The surface this nanobody covers on ribosome-binding factor A combines helices, an exposed strand edge and loops bearing hydrophobic side chains. All three of the binder's CDR loops reach it, along with some framework residues. Every structure and binding effect described here comes from computation, not measurement.

Target: MSKIKTLRLEATIHKLLSQAISTEINNSLIKTSVITAIKLSDDKSVAKIYIDCLIPNNIAKTLQAYKDATGVFRHVLSKHLTIRRIPQLVFYYDDSISKGAKIDQILAEIKQEKKENHE

Starting nanobody: QVQLQESGGGSVQAGGSLTLSCAASGYGFNIFVMGWFRQAPGKENEGVAAIYLNGDATTYADSVKGRFTISRDNAKDTVYLRMNSLKPEDTAIYYCASHVWPIDSPRIDYYWGQGTQVTVSS

Here is the predicted structure of the unmutated complex.
């Protein structure tokens, strides 16, 4: 029950922030990136925001751009969420696709299927 | 669930052109970005081009800027990669990839197609 409510809040935050990138952000580093996941801390005081780019870019500059835009993001959340406190936003880079981890993931899935089929 | 279907690969002489397409189908999701990766023999895969939600933002690898153009149709369910001035080093398997958001999920997923071969002869 509590876990389901947390997952729905995380999904709502993901939606609101992704919409804000589309409509309220002019920074090209942010607009050519995507939020891959939102994870709230247990007390919901912190939201971990994972970022990826399909085409690799300057990671440090991209993360700094998100950090500089925190005010815009928190404003959007405060307007649409009914929670007492907007969580602190902390940004992380998840480069799974940008480093080609998608191909590595495909290969790992193929290897796992071969093991299961031969057993 | 999302399915991605590539088409348009083939063989062409250096300096020639090809257009790849990728059609997305399925339900229960929103698409954030669609794009292309490629993998040449003996090399790591490389992001080639991406187009983001609403069709306004595009990105390209430096190696293809000015030669490749990514675009999408009005319905956002098909993207195209127009490849001009092809070089032998563009020879690779090209994979369509997408970041999608399953409805009411705190995480996006990503999907890829089976790949389409592009071969550029000297």
């Amino acid at each position: 029950m509590s876990k389901i409510k947390t997952l729905r809040l995380e999904a709502t935050i993901h939606k609101l922030l992704s919409q804000a990138i589309s409509t309220e952000i002019n920074n090209s580093l942010i607009k050519t990136s995507v939020i891959t996941a939102i994870k709230l801390s247990d007390d919901k005081s912190v939201a971990k925001i994972y970022i990826d780019c399909l085409i690799p870019n300057n990671i440090a500059k991209t993360l700094q751009a998100y950090k500089d835009a925190t005010g815009v993001f928190r404003h959007v959340l405060s307007k649409h969420l009914t929670i007492r406190r907007i969580p602190q936003l902390v940004f992380y880079y998840d480069d799974s696709i940008s480093k080609g981890a998608k191909i590595d993931q495909i290969l790992a899935e193929i290897k796992q299927e071969k093991k299961e089929n031969h057993e | 669930q999302v399915q991605l279907q590539e088409s348009g690969g083939g063989s062409v002489q250096a300096g020639g052109s090809l257009t790849l397409s990728c059609a997305a189908s399925g339900y229960g999701f929103n698409i954030f970005v669609m794009g292309w990766f490629r993998q040449a023999p003996g090399k790591e895969n490389e992001g080639v081009a991406a187009i983001y939600l609403n069709g306004d933002a595009t990105t390209y690898a430096d190696s293809v800027k000015g030669r490749f153009t990514i675009s999408r149709d009005n319905a956002k369910d098909t993207v195209y990669l127009r490849m001009n001035s092809l070089k032998p080093e563009d020879t690779a398997i090209y994979y369509c990839a997408s970041h999608v958001w399953p409805i009411d999920s705190p995480r996006i997923d990503y999907y890829w197609g089976q790949g389409t071969q592009v071969t550029v002869s000297s």

Numbering is sequential along each chain, rather than by an antibody scheme. Each mutant is made from, and compared with, the best design so far, called the template.

## Y111R

Tyr111, in CDR3, only grazes target Lys102. Judged against the template, the Y111R mutant's predicted hold is neither firmer nor looser. Arginine finds no steady partner, which suggests a peripheral position, and the template keeps its tyrosine.

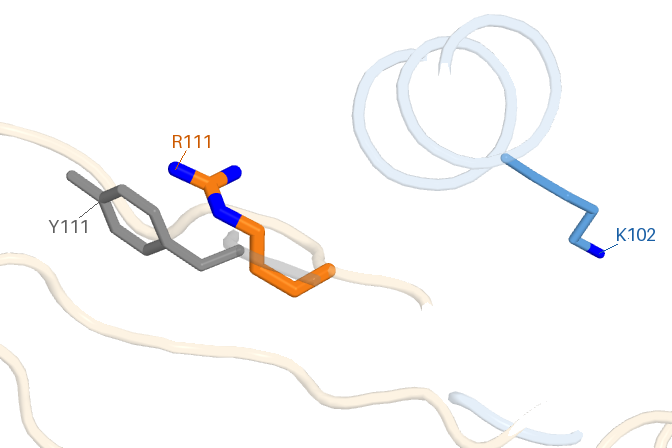
Y111R beside target Lys102, with the old side chain in gray, the new one in orange and the target's residues in blue. Each close-up shows one of several predicted models, with close polar atoms joined by dashes; a bond that most other predictions lack is treated as absent in the text.

## W101T

Trp101, also in CDR3, rests against His14 and Lys15 on a target helix. If I had to sum up the prediction for W101T in a word, it'd be neutral. Threonine just brushes His14, while binder Ala57 picks up target Lys31, perhaps offsetting the loss. Trp101 stays.

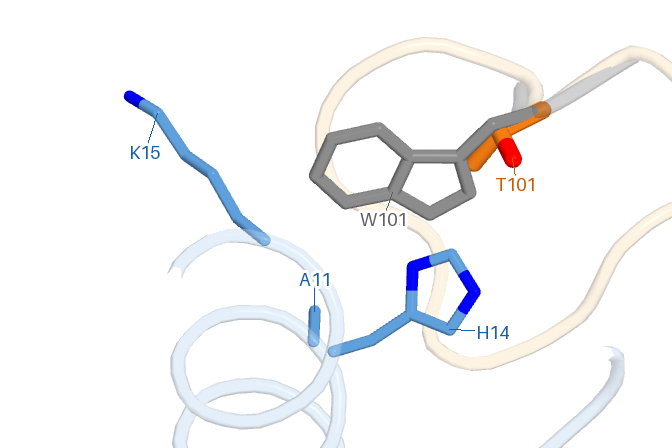
W101T with target Ala11, His14 and Lys15.

## F32L

In CDR1, Phe32 lies against target His14 and Ser18. It seems that F32L, placed in the template, is favorable to predicted binding. Leucine trades those helix contacts for Val34 on a target strand, where a smaller aliphatic side chain may fit more comfortably than a ring. F32L is carried forward.

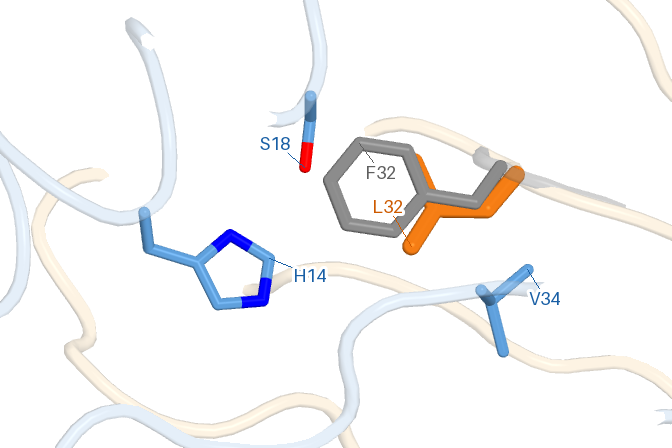
F32L with target His14, Ser18 and Val34.

## H99D

His99 of CDR3 sits among target Val34, Asp52 and Leu54. With H99D, the modelled hold is far looser than the template's. The mutant cannot be placed reliably on the target, plausibly because a carboxylate is costly beside another acid and hydrophobic side chains. Histidine remains.

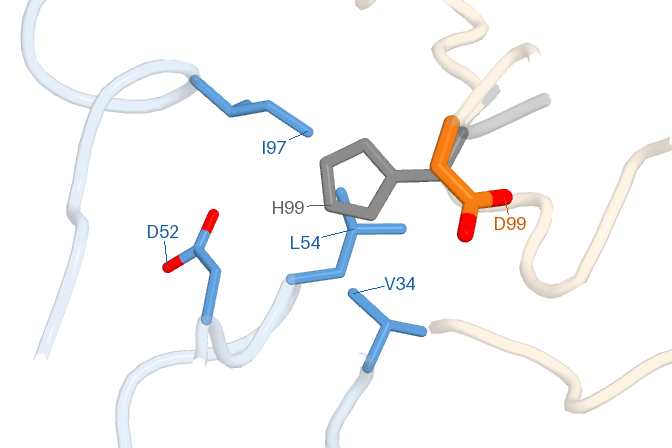
H99D laid onto the earlier design's pose, with target Val34, Asp52, Leu54 and Ile97.

## D104E and P106S

In CDR3, Asp104 has no steady partner, while Pro106 skims a target helix and strand, including Glu10 and Ile38. In a word, the prediction for D104E with P106S is worse.

Binder Glu104 grazes target Arg8 and Ala11, and Ser106 hydrogen-bonds to target Glu10 and pairs backbones with Ile38. Binder Trp101 loses target Lys15. Giving up proline's rigidity may outweigh the new bonds, but neither edit is tested alone. Both are dropped.

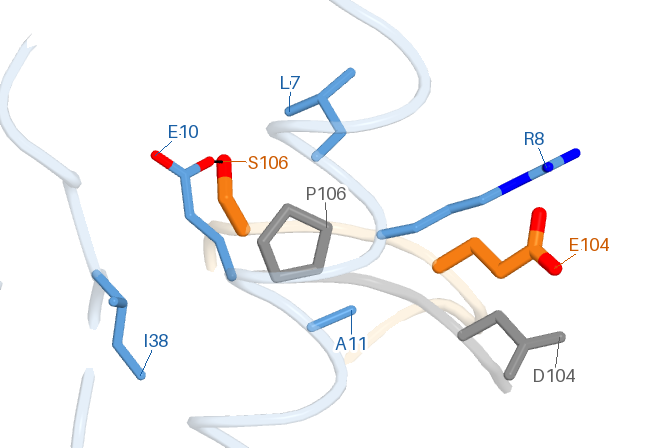
P106S and D104E with target Leu7, Arg8, Glu10, Ala11 and Ile38.

## S105R

Ser105 in CDR3 makes glancing contact with target Ala11. S105R appears unfavorable to computed binding. Arginine gains no lasting contact and the binder shifts on the target, so the long side chain may be hard to accommodate. Serine stays.

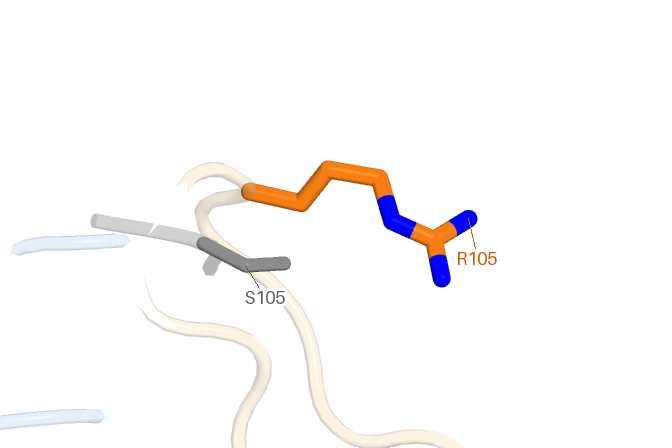
S105R, with the old binder laid onto the new pose and no target residue close enough to draw.

## Y110F

Tyr110 of CDR3 leans on target Ile97, and Y110F removes only its hydroxyl. Against the template, this mutant's predicted hold is firmer.

The binder shifts, and Phe110 meets target Leu54, Ile97, Ser98 and Ala101, while framework Trp112 regains an earlier contact with target Lys102. Without a polar group to satisfy, the ring can probably settle further into this largely hydrophobic patch. Y110F joins the template.

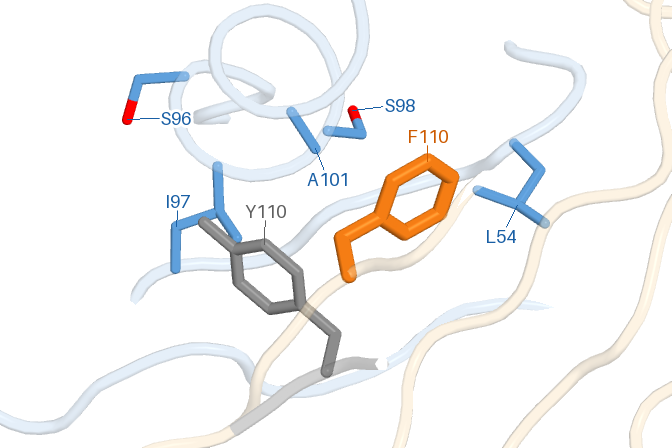
Y110F with target Leu54, Ser96, Ile97, Ser98 and Ala101.

## R107P and F110Y

R107P replaces a CDR3 arginine that currently has no steady contact, and F110Y restores the hydroxyl to the ring lying against target Leu54, Ile97, Ser98 and Ala101. I'd sum up this prediction as far worse.

No reliable binding arrangement emerges. Since the previous template docks with Tyr110, the proline probably adds harm of its own, perhaps by constraining the loop's backbone. Neither edit is kept.

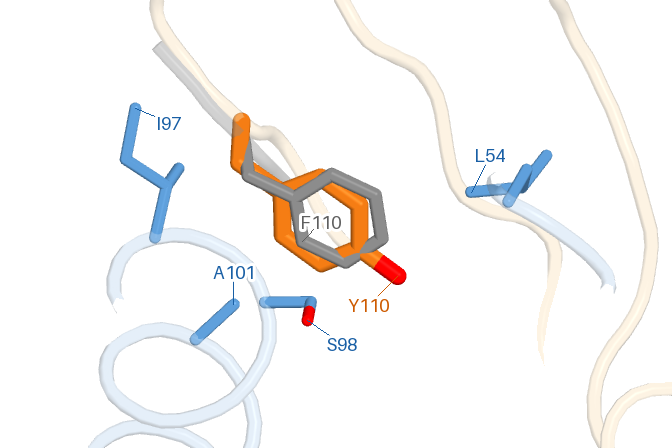
F110Y with target Leu54, Ile97, Ser98 and Ala101.

## N54D

The binder's Asn54, in CDR2, touches and hydrogen-bonds to target Ser22. It seems that N54D is unfavorable to predicted binding. Aspartate keeps that bond, but binder Tyr52 loses its own to the backbone of target Leu54. The added charge may unsettle the loop, and the edit is set aside.

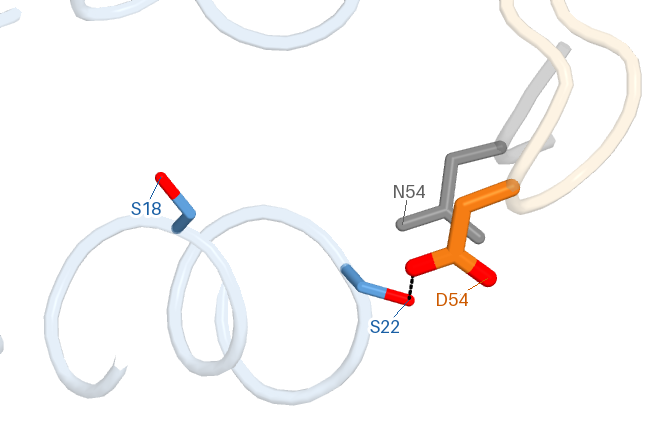
N54D with target Ser18 and Ser22.

## N30R and Y52S

Asn30 in CDR1 has no steady target contact. Tyr52 in CDR2 hydrogen-bonds to the target backbone at Thr32 and Leu54 and lies across Thr32, Ser33 and Val34. With N30R and Y52S together, the modelled hold is firmer than the template's.

Arg30 finds no steady partner either, while Ser52 meets target Lys31. Binder Asp56 forms a salt bridge with that lysine, and binder Val33 and Ala57 reach target Thr32 and Ser28, respectively, although Asn54 loses its packing against target Ser22. Removing the ring may let CDR2 reseat, but the credit belongs to the pair. Both are carried forward.

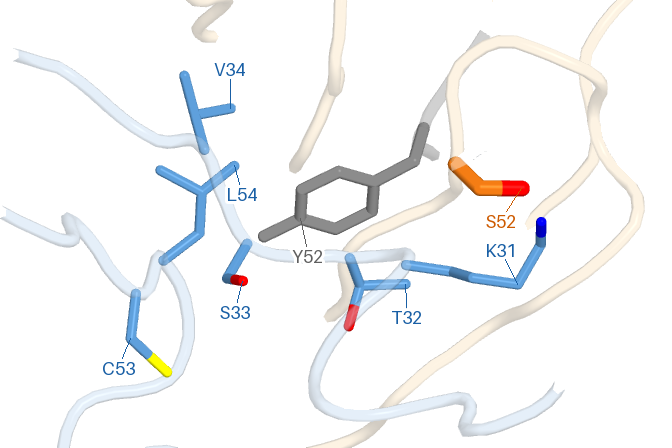
Y52S with target Lys31, Thr32, Ser33, Val34, Cys53 and Leu54.

## H99V

Binder His99 now hydrogen-bonds to target Asp52 while still touching Val34 and Leu54. My one-word summary of the H99V prediction is worse. Valine retains only target Val34, which binder Ile108 also picks up. Like aspartate, it apparently cannot match histidine's mix of broad packing and hydrogen bonding, so His99 stays.

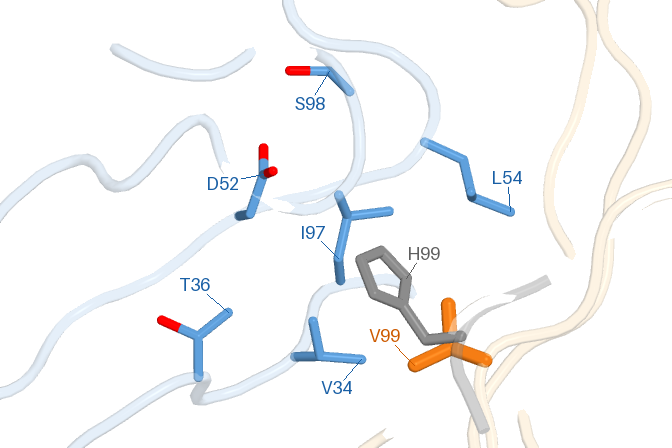
H99V with target Val34, Thr36, Asp52, Leu54, Ile97 and Ser98.

## I108V

Ile108 in CDR3 contacts target His14 and Thr36. Placed in the template, I108V looks favorable to computed binding.

Valine stays against Thr36 and restores a backbone-to-backbone hydrogen bond with it, seen in the starting design. Binder Leu32 and His99 gain contacts with target Val34 and Cys53, respectively, and binder Arg107 forms a salt bridge with target Asp94. Trimming a carbon while keeping the strand-friendly beta branch may let the loop lie closer. The template takes I108V.

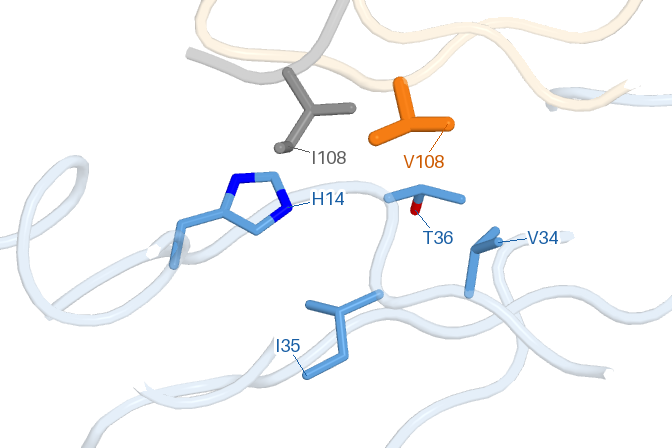
I108V with target His14, Val34, Ile35 and Thr36.

## T58Y

Thr58 of CDR2 lightly brushes target Ser28 and Thr32. The T58Y mutant's expected hold is about as firm as the template's. Tyrosine makes the same faint contacts, and framework Trp112 gains target Lys99. The larger ring seems to add little, and threonine stays.

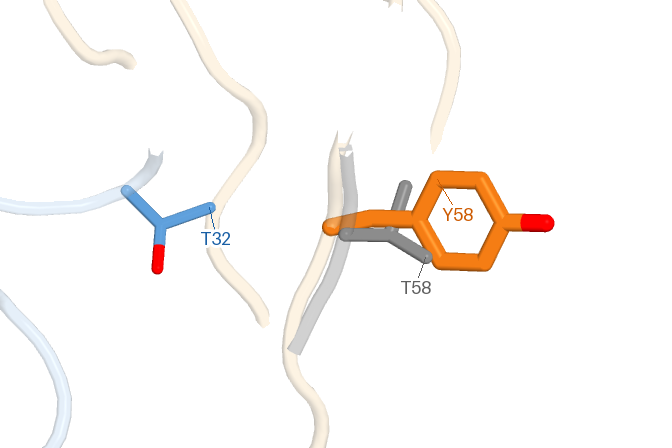
T58Y beside target Thr32.

## G28L and A97W

Gly28 in CDR1 has no steady partner, and Ala97, at the base of CDR3, just reaches target Leu54. Summed up briefly, the prediction for G28L with A97W is much worse.

Leu28 remains unengaged, while Trp97 presses on target Leu54 and binder Phe110 loses that contact. The tryptophan may crowd out a useful neighbor, though losing glycine's flexibility could also matter. Both edits are discarded.

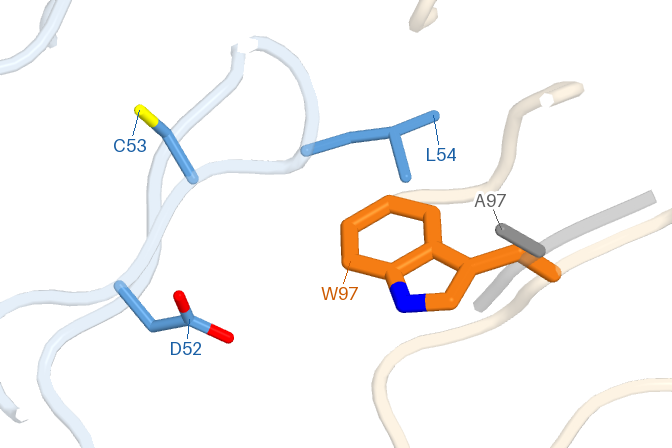
A97W with target Asp52, Cys53 and Leu54.

## L32Y

Binder Leu32 rests on target Val34. It seems that L32Y is unfavorable to modelled binding. Tyrosine only skims target Ser18 and Val34, and binder Val33 also loses Val34. Together with the earlier phenylalanine, this suggests that aromatic rings fit here less well than leucine, which stays.

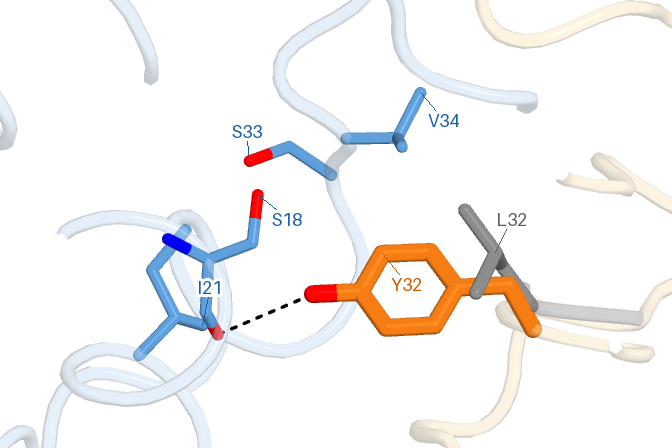
L32Y with target Ser18, Ile21, Ser33 and Val34.

## V108L

Binder Val108 nestles against target Thr36 and bonds to its backbone. Judged against the template, V108L has a far looser predicted hold.

Leucine moves to target Val34 and the backbone bond disappears, as does the salt bridge from binder Arg107 to target Asp94. Binder Thr59 and His99 lose some packing, while Ala50 and Trp101 gain some. Unlike valine and isoleucine, leucine lacks a beta branch, which may be what supports the strand pairing. Valine is retained.

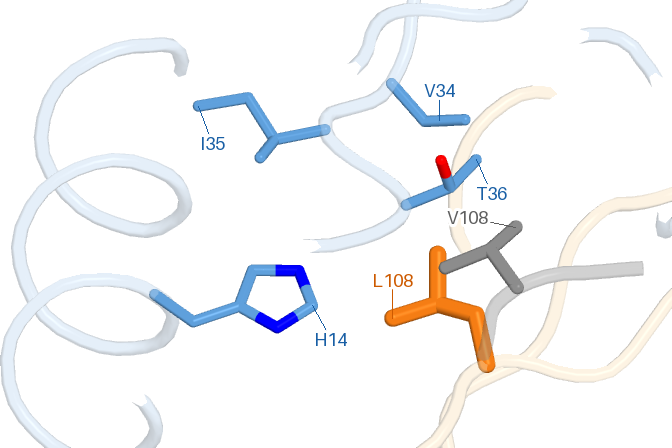
V108L with target His14, Val34, Ile35 and Thr36.

## G28A

G28A adds a methyl group to binder Gly28, which has no steady target contact. In a word, the computed effect is neutral. Alanine is no more engaged, though framework Tyr95 picks up target Ile103. A small side chain seems tolerated here, but the template is unchanged.

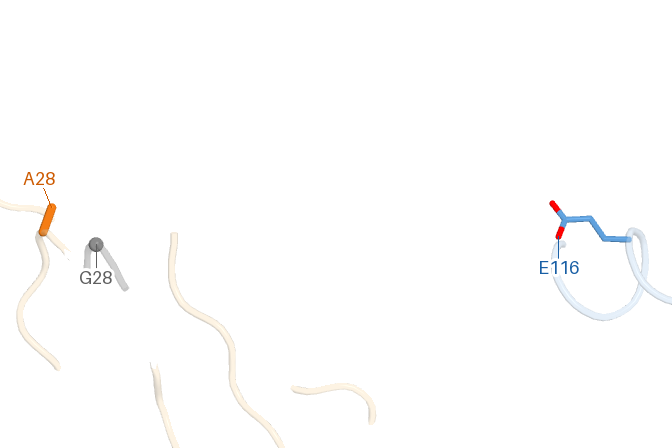
G28A with target Glu116.

## A50V and D56W

In CDR2, Ala50 touches target Leu54 and Asp56 makes the salt bridge to target Lys31. Together, A50V and D56W appear strongly unfavorable to predicted binding.

Val50 reaches target Thr32, Leu54 and Ile55, but Trp56 has no steady partner. Binder Val33 and His99 also lose target Leu54 and Cys53, respectively. The missing charge pair, crowding by valine, or both could be responsible. Neither edit is kept.

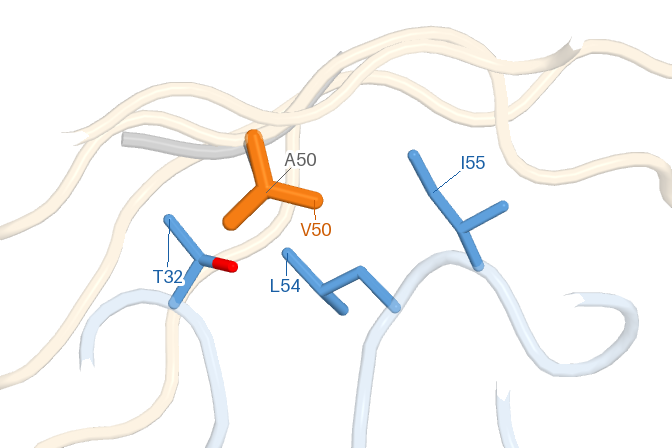
A50V with target Thr32, Leu54 and Ile55.

## What this target wants

The best design carries N30R, F32L, Y52S, I108V and Y110F. It is predicted to bind far better than the starting nanobody, with a confidently modelled interface.

Final nanobody: QVQLQESGGGSVQAGGSLTLSCAASGYGFRILVMGWFRQAPGKENEGVAAISLNGDATTYADSVKGRFTISRDNAKDTVYLRMNSLKPEDTAIYYCASHVWPIDSPRVDFYWGQGTQVTVSS

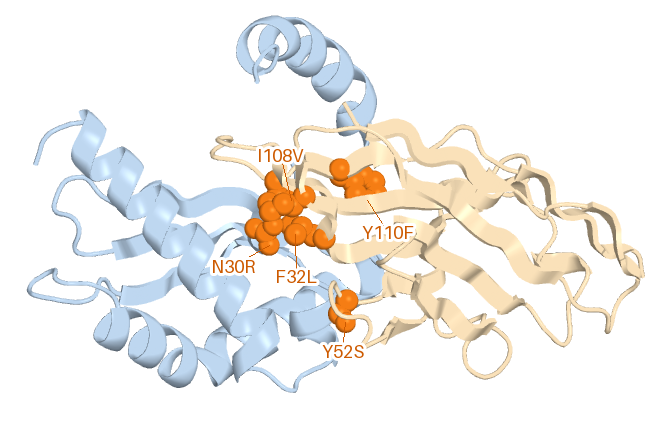
The whole final complex, with the target in pale blue, the binder in pale orange and side chains that differ from the start as orange spheres.

The predictions favor a closely fitted hydrophobic center. Binder Val33, Phe37, Ala50, His99 and Phe110 surround target Leu54, while binder Leu32 helps cover target Val34. Leucine is preferred to an aromatic ring at binder position 32, and phenylalanine to tyrosine at 110. Histidine at 99 both packs and hydrogen-bonds to target Asp52, and a small, beta-branched valine at 108 suits backbone pairing with target Thr36.

Around that center, the favored design makes polar contacts: binder Asp56 with target Lys31, binder Arg107 with target Asp94 and Ser96, and binder Thr59 with target Thr32. It also has a small serine at 52, tested only alongside Arg30.

The predictions argue against aspartate or valine at binder position 99, leucine at 108, aspartate at 54 and arginine at 105. Paired edits also cast doubt on extra bulk at 50 or 97, proline at 107 and giving up Asp56. The swaps tried at 58, 101 and 111 change little. A new contact is not enough on its own, and the predictions tend to favor side chains that let their neighbors fit too.